Designing an antibody against the putative polyketide synthase PksL

The starting design is an antibody Fv modelled against a Streptomyces sequence from the putative polyketide synthase PksL, possibly a single domain. Its heavy CDR-H3 loop lies across a largely hydrophobic patch, flanked by polar contacts from the other loops. All structures and effects on binding here come from a model's predictions, not from measurement.

Target: MSGTAQGVTPQEITPEAVENWLVEQIAQRTLLPPATVSVHLCFDEFDIDSADSLVITTALAHWLGFEVDPRALVRYPTIRSLAGHLAGLRRQVTTGGIPVHG

Starting design: VH: QVQLVQSGAEVKKPGASVKVSCKASGYNFGTGPISWVRQAPGQGIEWMGWIDGDDDETNYAQKVQGRVTMTTDRSTSTAYMDLRSLRSDDTAVYYCARSVIEFQFPGGPITSEFVWGQGTTVTVSS VL: DVVMTQSPLSLPVTLGQPASISCRSSQSLVPLKKHQRRNWFQQRPGQSPRRLIYKVSKRLSGVPDRFSGSGSGTDFTLKISRVEAEDVGFYYCMQSQGEPRTFGGGTKVEIK

Numbering runs sequentially along each chain. Heavy I101, F103 and I110 cover target C42, F43, P70, V74 and P77. Heavy W50, D52 and E57 gather around target H40, while heavy D55 forms a salt bridge with target R80. Heavy S112 and the light chain meet the target's acidic D44, E45 and D47. Each candidate is made from, and compared with, the best design so far, the incumbent.

The first candidate, heavy T111E, is predicted to bind worse. This CDR-H3 threonine only grazes target D44, and the glutamate finds no lasting partner. Adding negative charge near an acidic surface may be the cost.

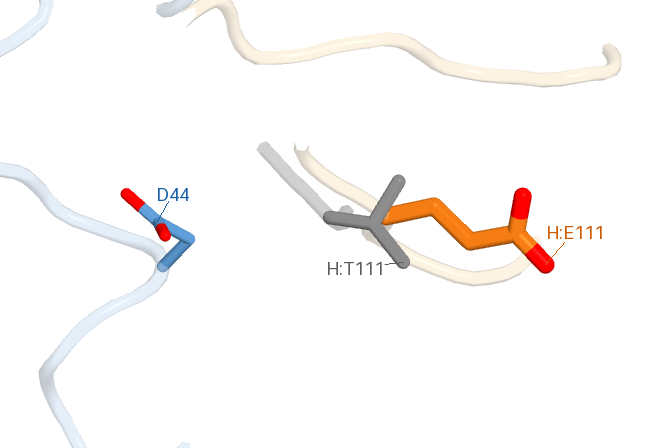
Heavy T111E beside target D44, with the old side chain gray, the new one orange and the target blue. In every panel, a dashed line is a polar contact in that particular model; the text counts only contacts that most of the models share.

Heavy G107S ranks higher and becomes the incumbent. The serine, like the glycine, only brushes target S50, now along with A51. Its neighbors change more: the backbones of heavy F103 and Q104 gain hydrogen bonds to target R71 and S50 respectively, and heavy F105 settles against S50. The benefit probably comes through loop shape.

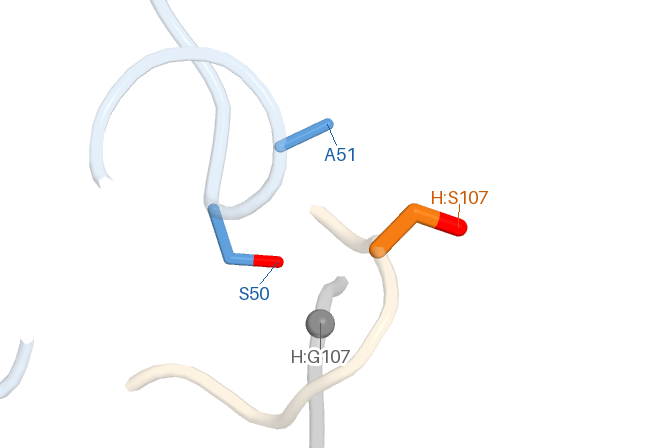
Heavy G107S near target S50 and A51, with the old binder laid onto the new pose.

Heavy F105L, P106L and S107T together are expected to reduce affinity. F105 lies against target S50, L54, P70 and R71, whereas the smaller leucine scarcely reaches S50. The other two positions make little contact before or after, but heavy G108 loses its backbone hydrogen bond with target S50. Lost aromatic surface and a reshaped loop could both contribute.

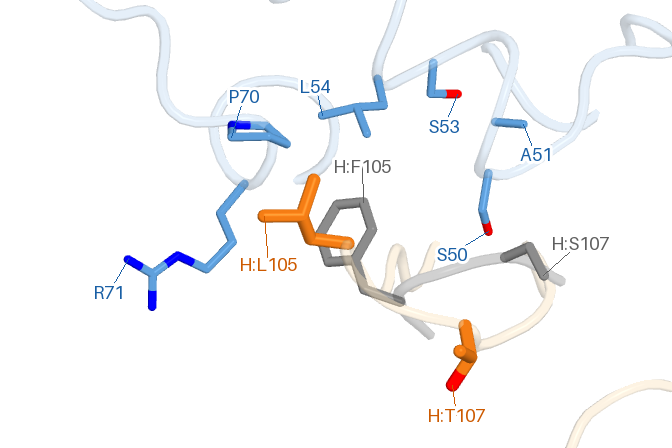
Heavy F105L and S107T with target S50, L54, P70 and R71.

With heavy G32I, D55Q, F103Y and T111V, the candidate is far less likely to bind, by the model. The pose shifts. In CDR-H1, I32 gains packing on target P77, but Q55 gives up the salt bridge to target R80, which heavy E57 takes over. Y103 keeps only a glancing contact with target V74, and V111 remains peripheral. No single mutation can be blamed.

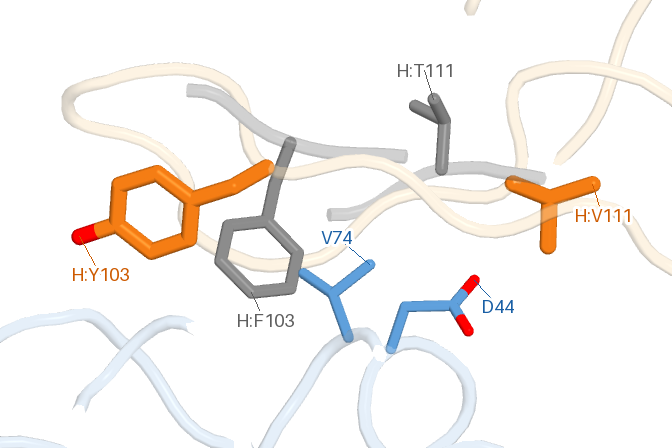
Heavy F103Y and T111V near target D44 and V74, with the old binder laid onto the new pose.

Heavy G108L is predicted to bind much worse. The leucine finds hydrophobic partners in target F43, I48 and I56, but glycine's backbone hydrogen bonding to target S50 disappears, and heavy F103 loses its hold on S50 and R71. Glycine probably lets the loop approach closely, so even a well-packed side chain can cost more than it earns.

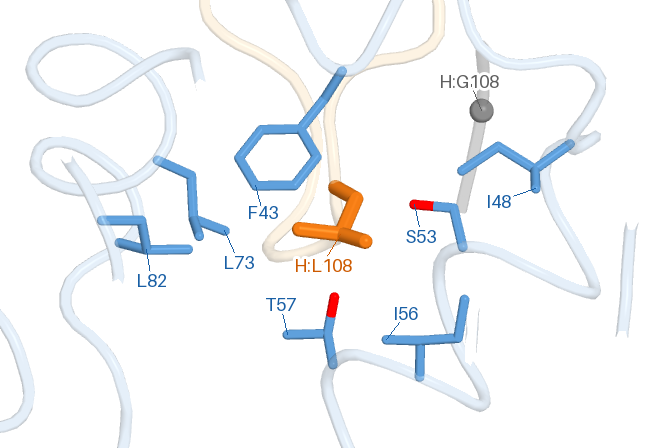
Heavy G108L among target F43, I48, S53 and I56, with the old binder laid onto the new pose.

Heavy P106G ranks lower. The proline only skims the target, and the glycine adds a backbone hydrogen bond with target A51. However, heavy F103 loses its bond to target R71 and heavy F105 leaves target S50. Proline restricts the backbone, and may help by holding these aromatic neighbors in place.

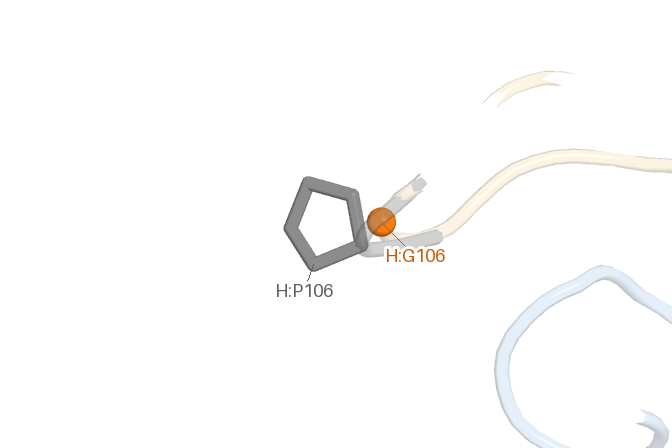
Heavy P106G, with no target residue close enough to be drawn.

Combining heavy F105L with light L32K and H35N is expected to reduce affinity sharply. Of the phenylalanine's partners, the leucine keeps only target R71. In CDR-L1, K32 now lies against target L31, and N35 trades histidine's hydrogen bond to target D47 for packing on target L32. Both sets containing F105L lose, which suggests the ring matters without proving it.

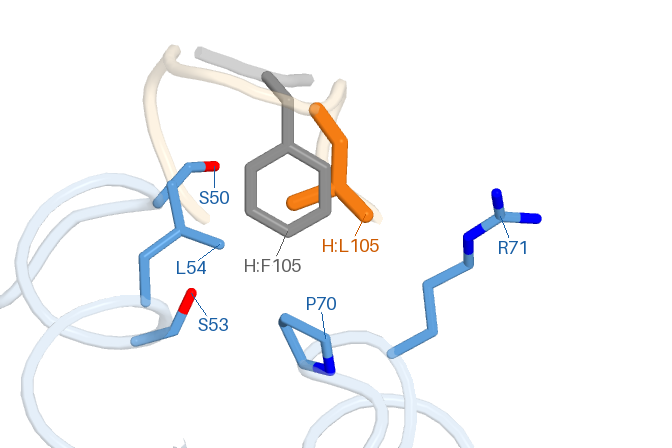
Heavy F105L with target S50, L54, P70 and R71.

Heavy F103L with light E99K and R101K ranks far lower. The leucine contacts target F43 and L73 instead of S50, R71 and V74. In CDR-L3, K99 loses a faint contact with target L41, and K101 fails to keep arginine's salt bridge to target E45. Lysine preserves the charge, but perhaps lacks the reach and hydrogen-bonding geometry needed here.

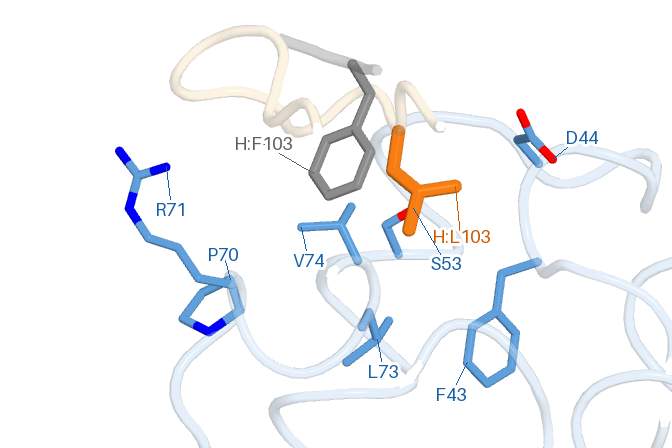
Heavy F103L with target F43, R71, L73 and V74.

A candidate carrying heavy D54S, F103W and Q104N plus light R37S is less likely to bind, by the model. The tryptophan packs broadly, on target S50, S53, P70 and V74, but the backbone hydrogen bonds from heavy positions 103, 104 and 108 are gone. The short serines also let go, heavy S54 barely reaching target R80 and light S37 barely reaching target E45. The larger ring apparently cannot offset these losses.

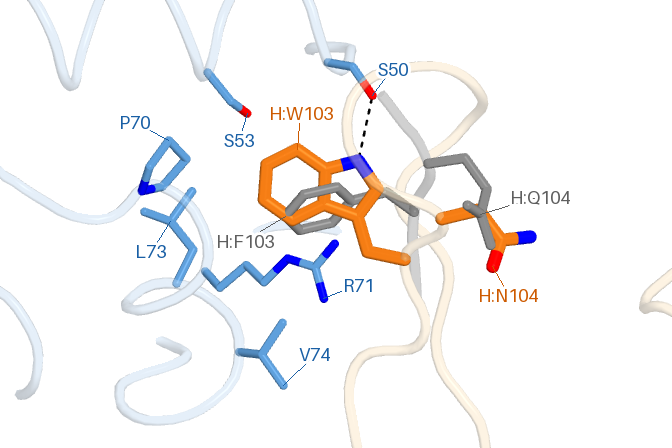
Heavy F103W and Q104N with target S50, S53, P70, R71 and V74.

Heavy I101L, S107G, P109Q and T111E together are predicted to bind better, and all four carry forward. L101 keeps isoleucine's contacts with target C42, F43 and P77 and extends to D44 and V74, a plausible source of the gain, though it is never tested alone. The other three remain at the fringe, and heavy F103 and Q104 lose their backbone bonds. Notice that this set undoes G107S and includes T111E, which lost by itself: a single mutation's result need not predict a combination's.

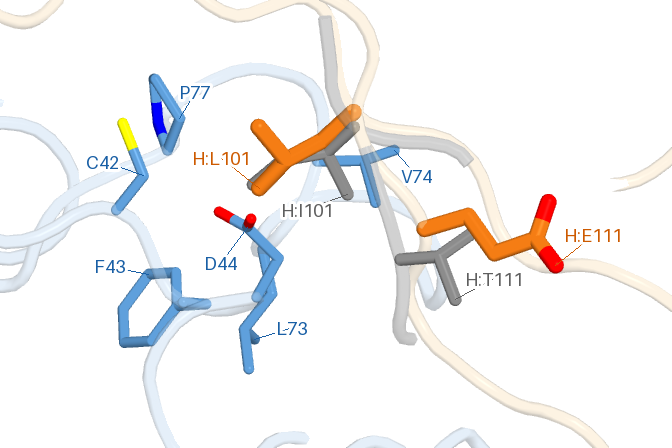
Heavy I101L and T111E with target C42, F43, D44, V74 and P77.

Heavy D52T with light R37H and S96H is expected to lower affinity. The threonine still touches target H40 but lacks aspartate's hydrogen bond. Light H37 bonds to target D47 in place of the E45 backbone, while light H96 keeps a hydrogen bond to E45 and adds packing. Losing the aspartate and arginine anchors is the likelier explanation.

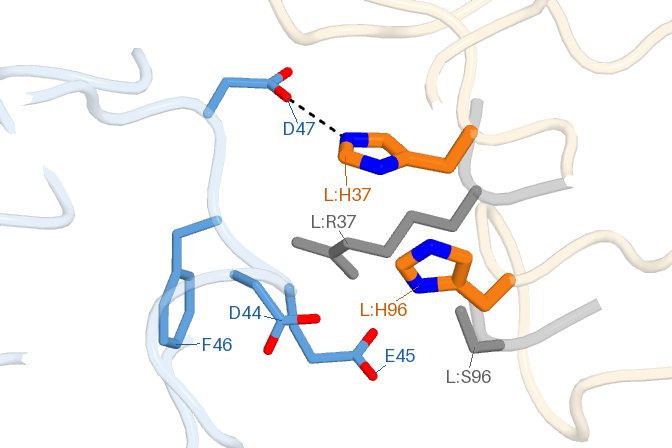
Light R37H and S96H beside target E45 and D47.

Heavy D54T, F103Y and G108S make a candidate that ranks much lower. T54 retains the packing on target R80 and S81, and Y103 hydrogen-bonds to the backbone of target P70 but leaves S50 and S53. S108 loses the backbone bond with target S50, echoing G108L. Further away, the light chain's salt bridges to target E45 and D47 break.

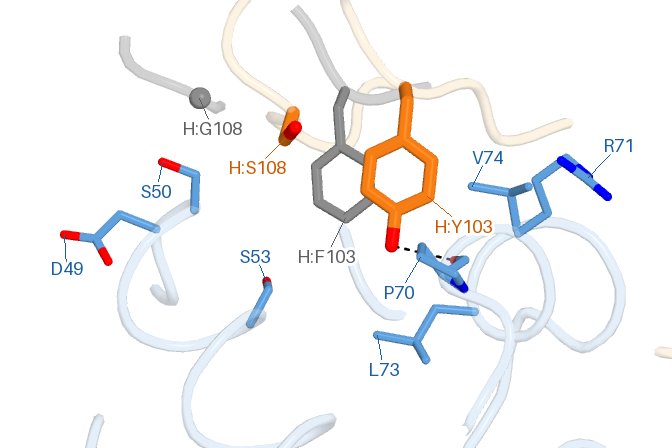
Heavy F103Y and G108S with target S50, S53, P70, R71 and V74.

With heavy D55K and light K34G and P100S, binding is more likely, by the model, and this becomes the incumbent. K55 replaces a salt bridge with a like charge near target R80, which should be unfavorable. However, heavy D54 now bridges to R80, and heavy N28 gains a hydrogen bond to target Y76. Neither light position has a stable target contact, before or after. The contacts explain this gain only partly.

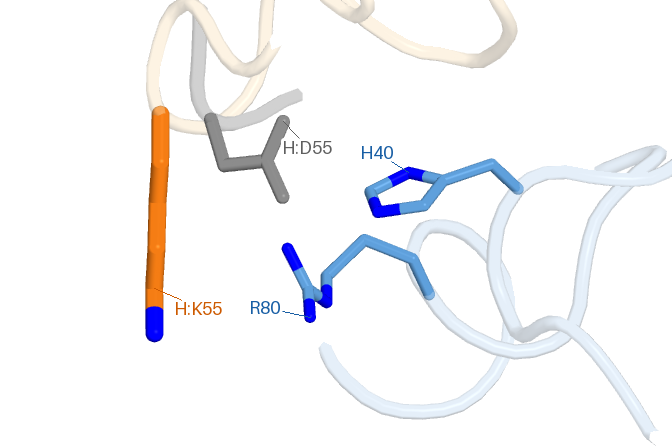
Heavy D55K near target H40 and R80.

Heavy D52Y and E57D with light G98Y are predicted to bind far worse. The model cannot place this candidate reliably, so its contacts are unknown. In the incumbent, heavy D52 hydrogen-bonds to target H40, heavy E57 spans H40 and R80, and light G98 just touches target L41. Bulky tyrosines and a shortened acid may not fit these sites.

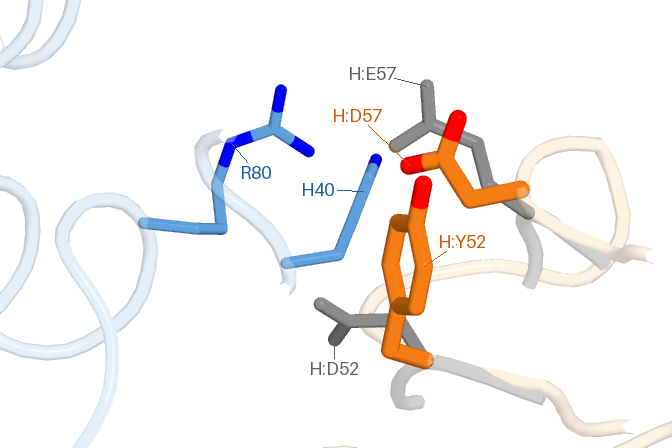
Heavy D52Y and E57D near target H40 and R80, with the variant laid onto the earlier design's pose.

Heavy P33L and G108M with light R37Y also rank far lower, again without a trustworthy pose. Heavy P33 in the incumbent only skirts target H40, C42 and T78. The other mutations remove the glycine that bonds to target S50 and the arginine that pairs with target E45, and either loss could matter.

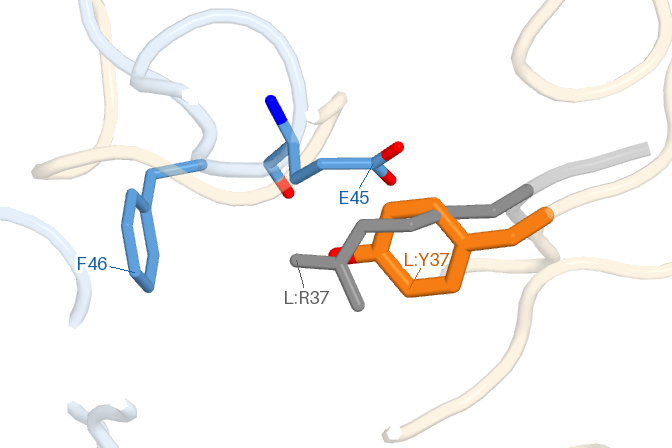
Light R37Y near target E45 and F46, with the variant laid onto the earlier design's pose.

The best design overall carries heavy D55K, I101L, P109Q and T111E with light K34G and P100S. It is predicted to bind far better than the start, with a confidently modelled interface.

Final design: VH: QVQLVQSGAEVKKPGASVKVSCKASGYNFGTGPISWVRQAPGQGIEWMGWIDGDKDETNYAQKVQGRVTMTTDRSTSTAYMDLRSLRSDDTAVYYCARSVLEFQFPGGQIESEFVWGQGTTVTVSS VL: DVVMTQSPLSLPVTLGQPASISCRSSQSLVPLKGHQRRNWFQQRPGQSPRRLIYKVSKRLSGVPDRFSGSGSGTDFTLKISRVEAEDVGFYYCMQSQGESRTFGGGTKVEIK

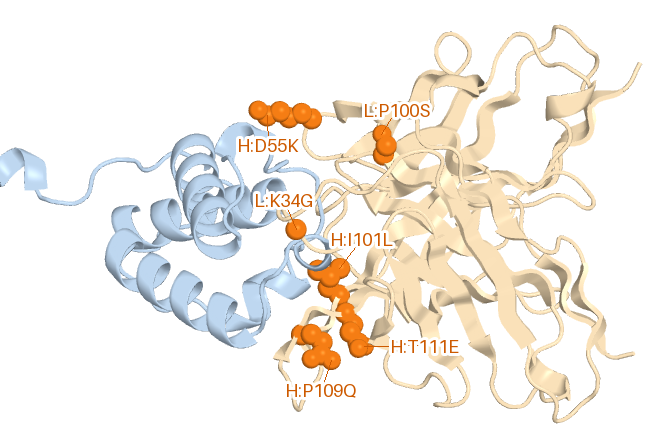
The final complex, with the target pale blue, the binder pale orange and side chains that differ from the start as orange spheres.

For this target, the predictions favor a hydrophobic center: leucine at heavy 101 and isoleucine at heavy 110 over target F43, with phenylalanines at heavy 103 and 105 toward target S50. They favor glycine at heavy 108 and proline at heavy 106, probably for loop shape. Around that center, target H40 and R80 suit acids at heavy 52, 54 and 57, with heavy W50 against H40. Target D44 and E45 suit serine hydroxyls at heavy 112 and light 96, and E45 also takes arginines at light 37 and 101.

The clearest thing to avoid is bulk at heavy 108. Every candidate replacing heavy D52, heavy F103 or light R37 also ranks lower, although those mutations always come with others. The predictions favor new packing only where the loop's close approach and the surrounding charge pairs survive.